# Mutating a helical minibinder against a DUF1858 protein

The target was a bacterial protein containing DUF1858, a domain of unknown function.

Target sequence: MTSSGTVVHLQSKAMDRTGITREQLETMRIKDLLDAFPETAAVLYNHFGASCFGCPAVQKERLETGVLVHQADADHFYRDVMEEIQSVRTEKLD

Starting binder, 88 residues: SPAIDELIAYLEQLQGRAANAIISQPSREAKERAADRLIELMEEQFGDDLEELVREGEANAADARRFLRRLARAVERLREVVEESANN

Computed backbone of the complex, before any changes:
């Protein structure tokens, strides 16, 4: 489907390796994640629940701490976050 | 100054959520593993945050000592939660 109508080469790699890694995500605060990649809000809601958005913890809490206190599955959480960030690479405006 | 008060407020809120996460674990061994990891993360996270505040001039030595005492007490309480919620 997605015929890459895209710009090709760029894809993947375009990235030039600036892709975010799990290690980088683990020390980011929830607020930093949402500021940089607002598209990940749904992933946070799915794994952490709505409460993480309405409390001060969003301002200071690191993702790794959130995974533990919300009892999320770390491997699935970080995979979902990384996939969501990548899925917004090509998009169209409205 | 106010930055340390904000960090203390977050520490207290996180301590409550960490305690609930520990209580929810299904066995004593799982509670111990959760507590150990949460304590390790809390000490690392708050240590870094405190160092940043001191480096930026937002906290003086007395502020830092006051925060570290609260952190130590929070850590001790999480270990107590393990014992209280497992069995006697």
């Amino acid at each position: 489907m997605t015929s890459s109508g895209t710009v090709v080469h760029l894809q993947s790699k375009a990235m030039d390796r600036t892709g975010i890694t799990r290690e980088q995500l683990e020390t980011m605060r929830i607020k930093d994640l949402l500021d940089a990649f607002p598209e990940t809000a749904a992933v946070l809601y799915n794994h952490f629940g709505a409460s993480c958005f309405g409390c001060p913890a969003v301002q200071k809490e690191r993702l790794e701490t959130g995974v533990l206190v919300h009892q999320a599955d770390a491997d699935h959480f970080y995979r979902d976050v990384m996939e969501e960030i990548q899925s917004v690479r090509t998009e169209k405006l409205d | 100054s106010p930055a340390i008060d904000e960090l203390i407020a977050y520490l207290e809120q996180l301590q409550g959520r960490a305690a609930n996460a520990i209580i929810s674990q299904p066995s004593r061994e799982a509670k111990e593993r959760a507590a150990d990891r949460l304590i390790e993360l809390m000490e690392e996270q708050f240590g870094d945050d405190l160092e940043e505040l001191v480096r930026e001039g937002e906290a003086n030595a007395a502020d830092a000592r006051r925060f570290l005492r609260r952190l130590a007490r929070a850590v001790e309480r999480l270990r107590e939660v393990v014992e209280e919620s497992a069995n006697n």

The site on the target was largely helical. It combined nonpolar side chains (Ala57, Leu68, Val69) with polar Thr65 and charged Arg29, Lys60, Glu61, Arg62 and Glu64, and the binder met it with its first two helices.

All structures and binding outcomes here were computed, with no affinity measurement behind them. Each step mutated the parent, meaning the best design up to that point, and was compared with it.

## Step 1: p.Leu38Gly

Leu38, in binder helix 2, lay against target Leu68. The p.Leu38Gly variant showed poorer predicted binding and was dropped. Glycine hardly reached Leu68, and binder Arg37 lost its contact there too. Removing the side chain probably left this greasy patch poorly covered, and glycine also tends to destabilize helices.

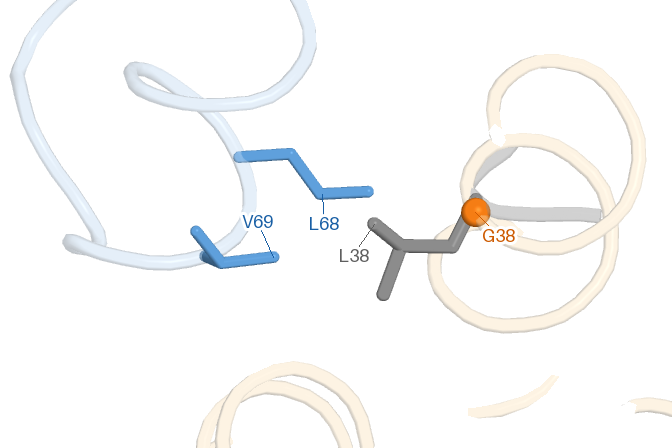
Close-up of p.Leu38Gly with target Leu68 and Val69, showing the old side chain in gray, the new in orange and target residues in blue. Dashes in these pictures mark polar contacts in a single prediction; the text goes by what most predictions agree on, which may be fewer bonds.

## Step 2: p.Gln13Asp

Gln13, in binder helix 1, only grazed target Cys55 and Ala57. The mutation was predicted to benefit binding, and the variant became the parent. Asp13 made no consistent contact with the target in this model, so the contacts did not explain the gain.

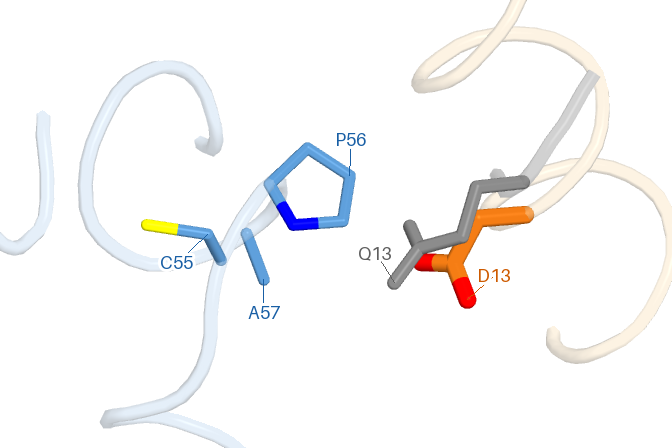
The p.Gln13Asp position with target Cys55, Pro56 and Ala57.

## Step 3: p.Ala34Phe + p.Leu53Ile

Neither Ala34 nor Leu53, both in binder helix 2, had a lasting contact with the target. Incorporating the pair boosted predicted affinity, and both were carried forward. Phe34 reached target Leu68, while Ile53 stayed off the interface. Binder Gln45 gained a hydrogen bond to the backbone of target Arg62, and binder Ala21 lost its packing with target Val69. Extra nonpolar burial by the ring was a plausible cause, but neither mutation was tested alone.

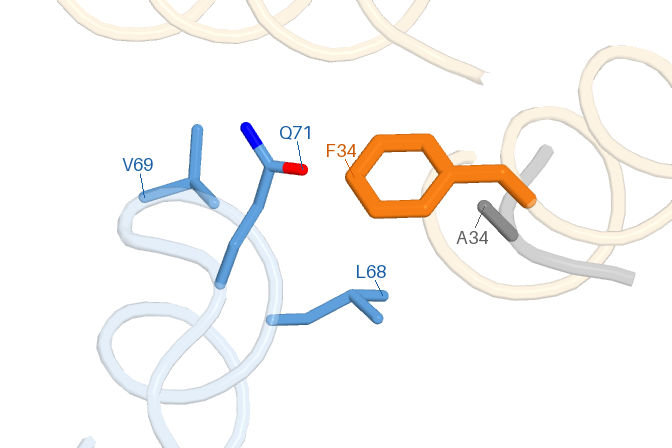
Close-up of p.Ala34Phe with target Leu68, Val69 and Gln71.

## Step 4: p.Asp13Gln + p.Leu38Gln

In the parent's model, binder Asp13 now rested against target Val58, and binder Leu38 against target Leu68. The double variant showed poorer computed binding and was discarded. Gln13 merely brushed target Cys55, Ala57 and Val58, while Gln38 still met Leu68. Undoing step 2 could account for the loss, as could setting a polar amide against leucine.

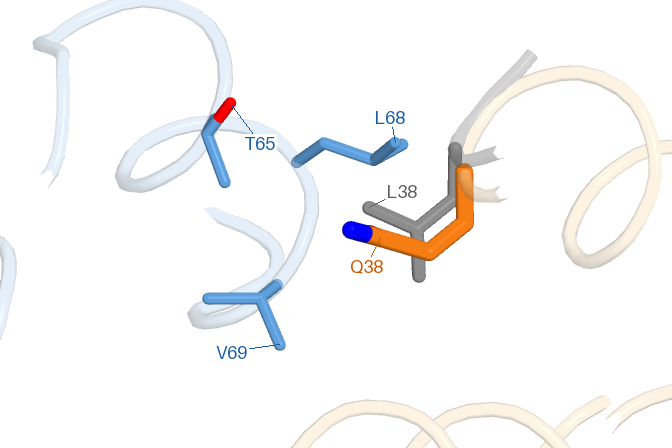
The p.Leu38Gln position with target Thr65, Leu68 and Val69.

## Step 5: p.Leu38Ile

Binder Leu38, the neighbor of target Leu68, was next exchanged for its isomer. The mutation was predicted to be roughly neutral, and the parent stayed. Ile38 kept the contact, although binder Gln45 lost its bond to the target's Arg62 backbone. Nonpolar bulk apparently mattered more here than exact shape.

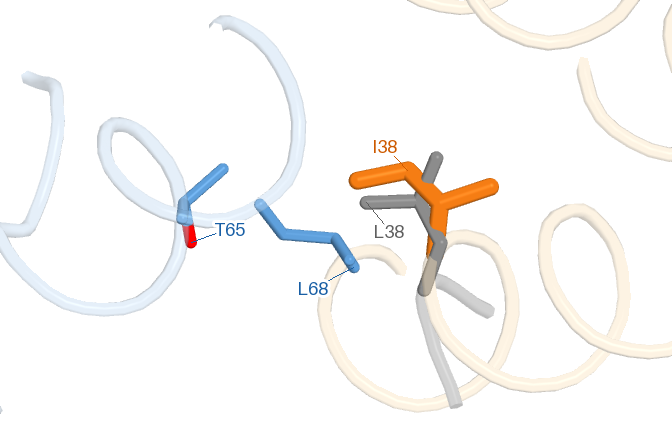
Close-up of p.Leu38Ile with target Thr65 and Leu68.

## Step 6: p.Glu6Lys + p.Leu38Tyr

Glu6, in binder helix 1, formed a salt bridge with target Lys60, and binder Leu38 covered target Leu68. Incorporating both mutations left predicted affinity about the same, so neither was kept. Lys6 fell out of contact, whereas Tyr38 spanned target Leu68 and Val69. Binder Phe34 also reached Val69, and binder Asp48 lost its salt bridge to target Arg62. Wider packing may have offset the lost charge pairs, or each change may have mattered little.

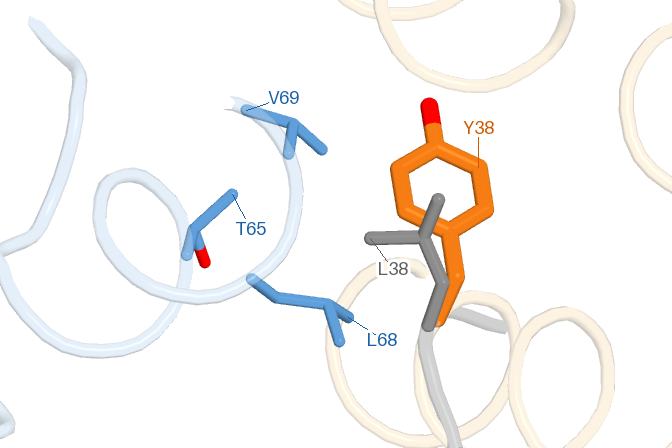
The p.Leu38Tyr position with target Thr65, Leu68 and Val69.

## Step 7: p.Ser24Asp

Ser24, in binder helix 1, was hydrogen bonded to target Gln71. The variant showed essentially unchanged predicted binding and was not adopted. Asp24 preserved the bond, suggesting that either small polar group could serve the glutamine's amide.

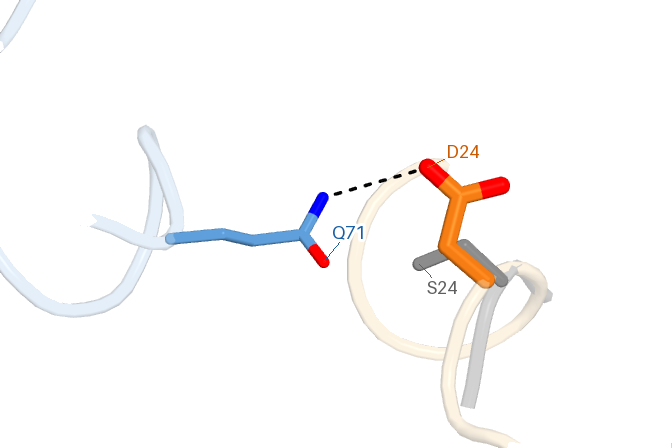
Close-up of p.Ser24Asp with target Gln71.

## Step 8: p.Tyr10Trp

Tyr10, in binder helix 1, nestled among target Ala57, Val58, Lys60 and Glu61 and hydrogen bonded to Glu61. The mutation was predicted to be strongly detrimental and was rejected. Trp10 kept the bond and most of the packing, but lost Val58. Binder Asp13 came close to the like-charged target Glu61, and binder Glu52 lost its salt bridge to target Arg29. The larger ring may have shifted the docking, though the surviving contacts gave little sign of so large a loss.

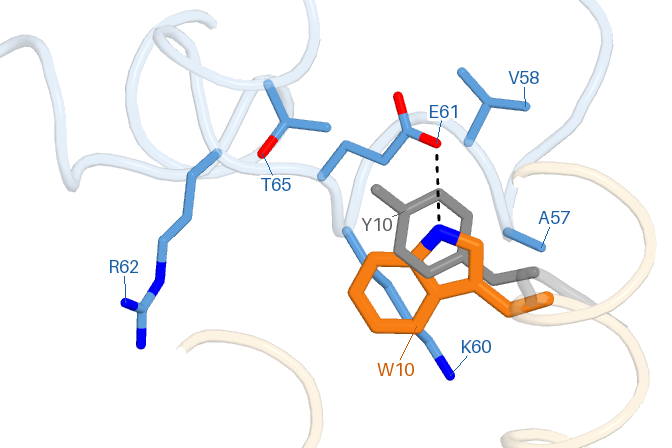
The p.Tyr10Trp position with target Ala57, Val58, Lys60, Glu61, Arg62 and Thr65.

## Step 9: p.Asp49Tyr

Asp49, in binder helix 2, formed a salt bridge with target Arg29. Incorporating p.Asp49Tyr made little difference to predicted affinity, and the parent was retained. Tyr49 leaned on target Arg29 and Lys60 and hydrogen bonded to the Lys60 backbone. These contacts seemed a fair exchange for the charge pair.

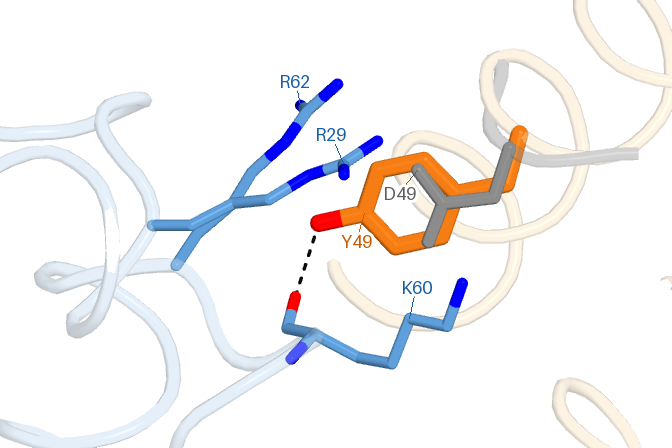
Close-up of p.Asp49Tyr with target Arg29, Lys60 and Arg62.

## Step 10: p.Tyr10Gly

Binder Tyr10 supplied both packing, from target Ala57 to Glu61, and a hydrogen bond. The glycine variant showed far poorer predicted binding and was dropped. Gly10 kept only a faint contact with Ala57. New interactions elsewhere, including a salt bridge from binder Glu44 to target Arg62, evidently could not replace the ring and its hydroxyl.

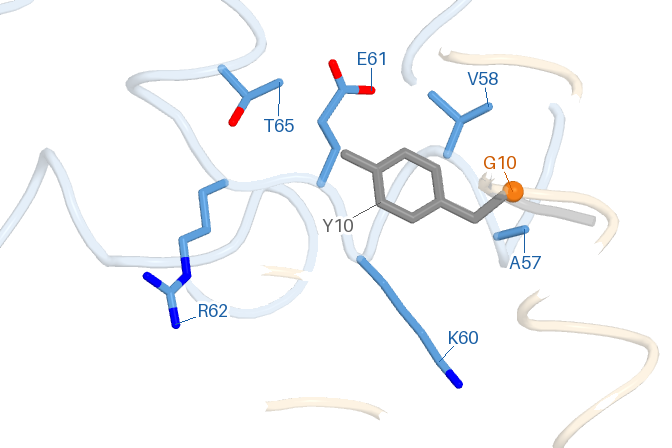
The p.Tyr10Gly position with target Ala57, Val58, Lys60, Glu61, Arg62 and Thr65.

## Step 11: p.Tyr10Arg

Binder Tyr10, whose contacts included both target Lys60 and Glu61, was next replaced by a basic residue. The mutation was predicted to be detrimental and was not kept. Arg10 still lay along target Ala57 and Lys60, but did not bond to Glu61, and its charge sat near target Arg29 and Lys60. Repulsion and the missing bond probably hurt, while the remaining packing may explain why it fared less badly than glycine.

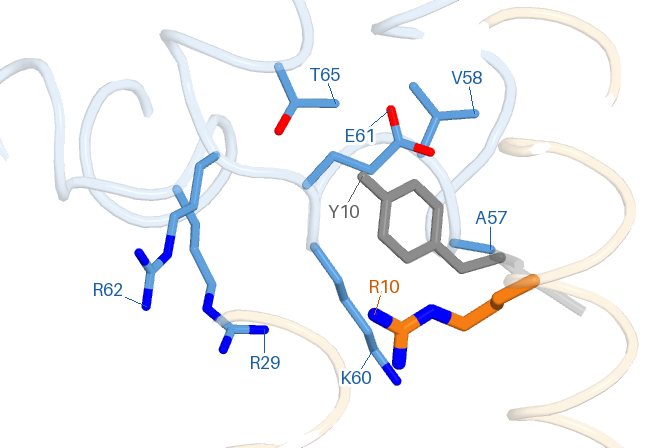
Close-up of p.Tyr10Arg with target Arg29, Ala57, Val58, Lys60, Glu61, Arg62 and Thr65.

## Step 12: p.Leu7Ile

Leu7, in binder helix 1, only skimmed target Lys60. Incorporating isoleucine scarcely altered predicted affinity, so leucine stayed. Ile7 was equally peripheral, which fit the small effect, although binder Glu52 lost its salt bridge to target Arg29.

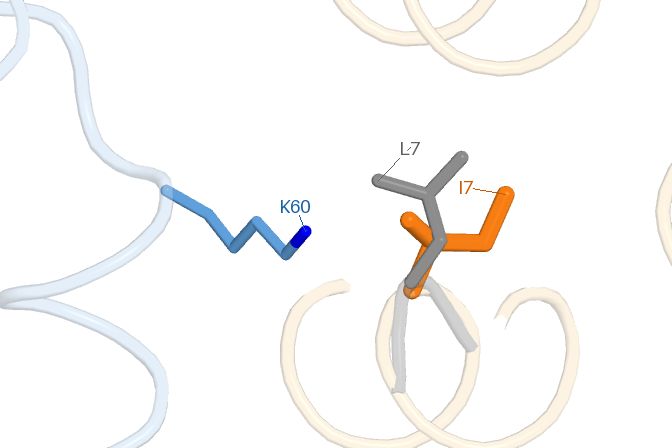
The p.Leu7Ile position with target Lys60.

## Step 13: p.Asp13Asn

Binder Asp13 sat against target Val58. The asparagine variant showed about the same modelled binding, and Asp13 remained. Asn13 held the same contact without a charge. The gain in step 2 therefore probably owed more to a shorter side chain than to negative charge.

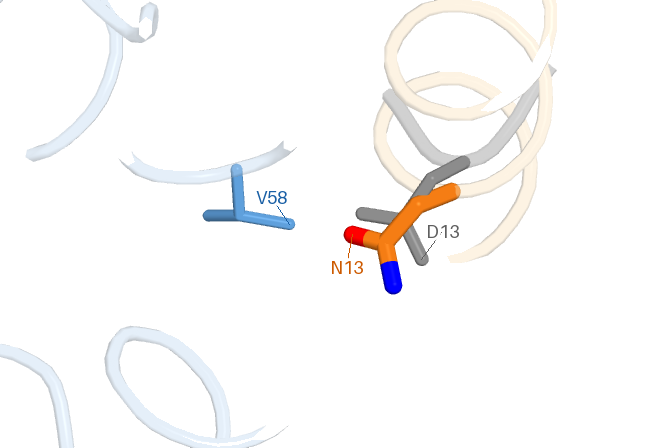
Close-up of p.Asp13Asn with target Val58.

## Step 14: p.Gln45Tyr

Gln45, in binder helix 2, lay against target Arg62 and hydrogen bonded to its backbone and to target Thr65. The mutation was predicted to be beneficial, and the variant became the parent. Tyr45 gave up those bonds, but contacted target Thr27, Arg62 and Glu64 and hydrogen bonded to Glu64. The salt bridge to Arg62 passed from binder Asp48 to Asp49. The ring likely covered more surface while its hydroxyl suited the carboxylate.

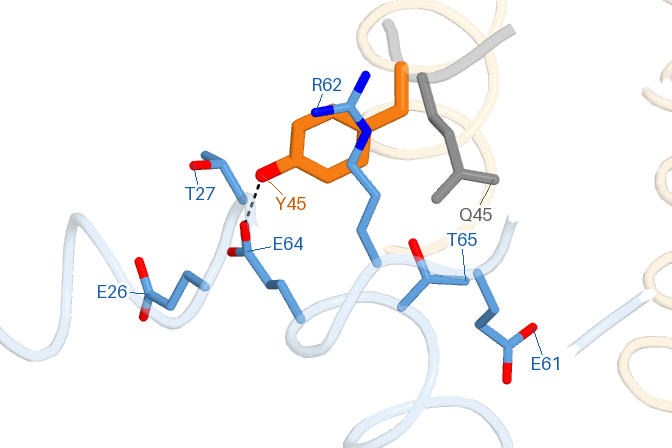
The p.Gln45Tyr position with target Glu26, Thr27, Glu61, Arg62, Glu64 and Thr65.

## Step 15: p.Phe34Ile + p.Tyr45Gln

Binder Phe34 touched target Leu68, and binder Tyr45 met target Thr27, Arg62 and Glu64. Incorporating both mutations sharply reduced predicted affinity, and the parent stood. Ile34 still reached Leu68, while Gln45 bonded to target Thr65 again and lost Thr27 and Glu64. Binder Gln25 also lost a hydrogen bond to target Gln71. Reversing step 14 presumably contributed, but the share due to Ile34 was not isolated.

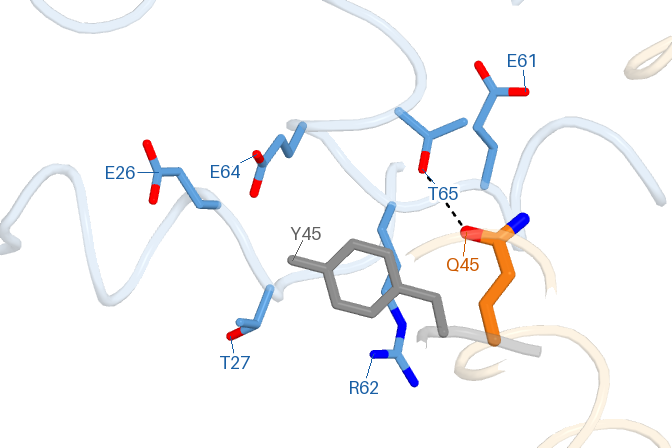
Close-up of p.Tyr45Gln with target Glu26, Thr27, Glu61, Arg62, Glu64 and Thr65.

## Step 16: p.Tyr10Trp

In the parent carrying Tyr45, binder Tyr10 contacted target Pro56, Ala57, Lys60 and Glu61, still bonding to Glu61. The tryptophan variant showed far poorer predicted binding and was rejected. Trp10 kept Lys60 and the Glu61 bond but lost Pro56 and Ala57, and binder Tyr45 lost target Thr27. Together with step 8, this suggested that the bulkier ring fitted poorly and disturbed contacts in both helices.

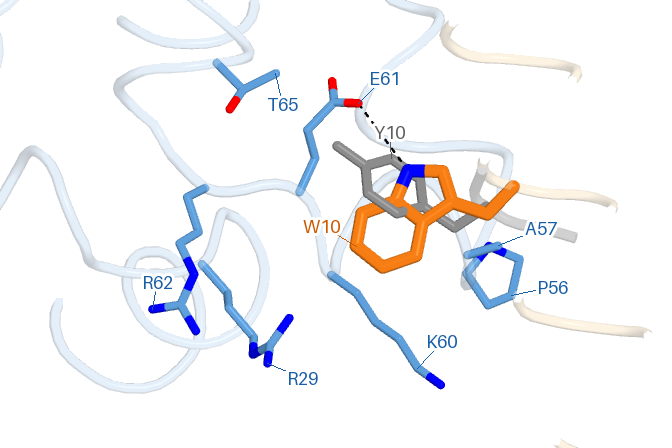
The p.Tyr10Trp position with target Arg29, Pro56, Ala57, Lys60, Glu61, Arg62 and Thr65.

## Step 17: p.Ala21Phe

Ala21, in binder helix 1, made glancing contact with target Val69 and Gln71. The mutation was predicted to be severely detrimental and was discarded. The variant could not be placed reliably on the target, so its contacts were unknown. There may have been too little room for a ring.

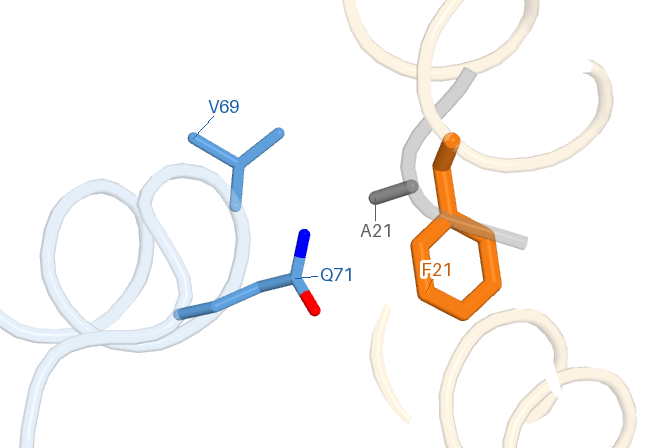
Close-up of p.Ala21Phe with target Val69 and Gln71, with the variant laid onto the parent's pose.

## The resulting design

The best design came from step 14 and carried p.Gln13Asp + p.Ala34Phe + p.Gln45Tyr + p.Leu53Ile. It was predicted to bind far better than the starting binder, with a confidently modelled interface.

Final sequence: SPAIDELIAYLEDLQGRAANAIISQPSREAKERFADRLIELMEEYFGDDLEEIVREGEANAADARRFLRRLARAVERLREVVEESANN

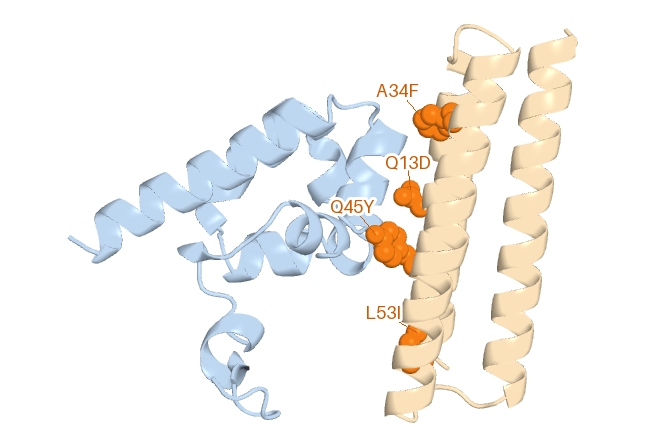
The whole final complex, with the target in pale blue, the binder in pale orange and side chains that differ from the start as orange spheres.

## What the target wants from a binder

The predictions favored tyrosines at binder positions 10 and 45, each combining ring packing with a hydrogen bond to a target glutamate, Glu61 and Glu64 respectively. They also favored nonpolar cover for target Leu68. Leucine or isoleucine served at binder position 38, with Phe34 alongside, although the latter's benefit was never isolated. At position 13, short Asp was preferred to Gln, and Asn did about as well.

Binder Leu14 and Leu41 added packing, and Arg17 and Arg37 paired with target Glu61 and Glu64, but none of these was varied. Toward the edges, binder Asp49 and Glu52 met the target's arginines, and Ser24 and Gln25 bonded to target Gln71. Positions 7, 24 and 49 tolerated the replacements tried.

The predictions argued against Trp, Gly or Arg at binder position 10, Gly and possibly Gln at 38, and a bulky ring at 21. Overall, they favored side chains sized to their place on this surface, since keeping a hydrogen bond or adding bulk was not enough by itself.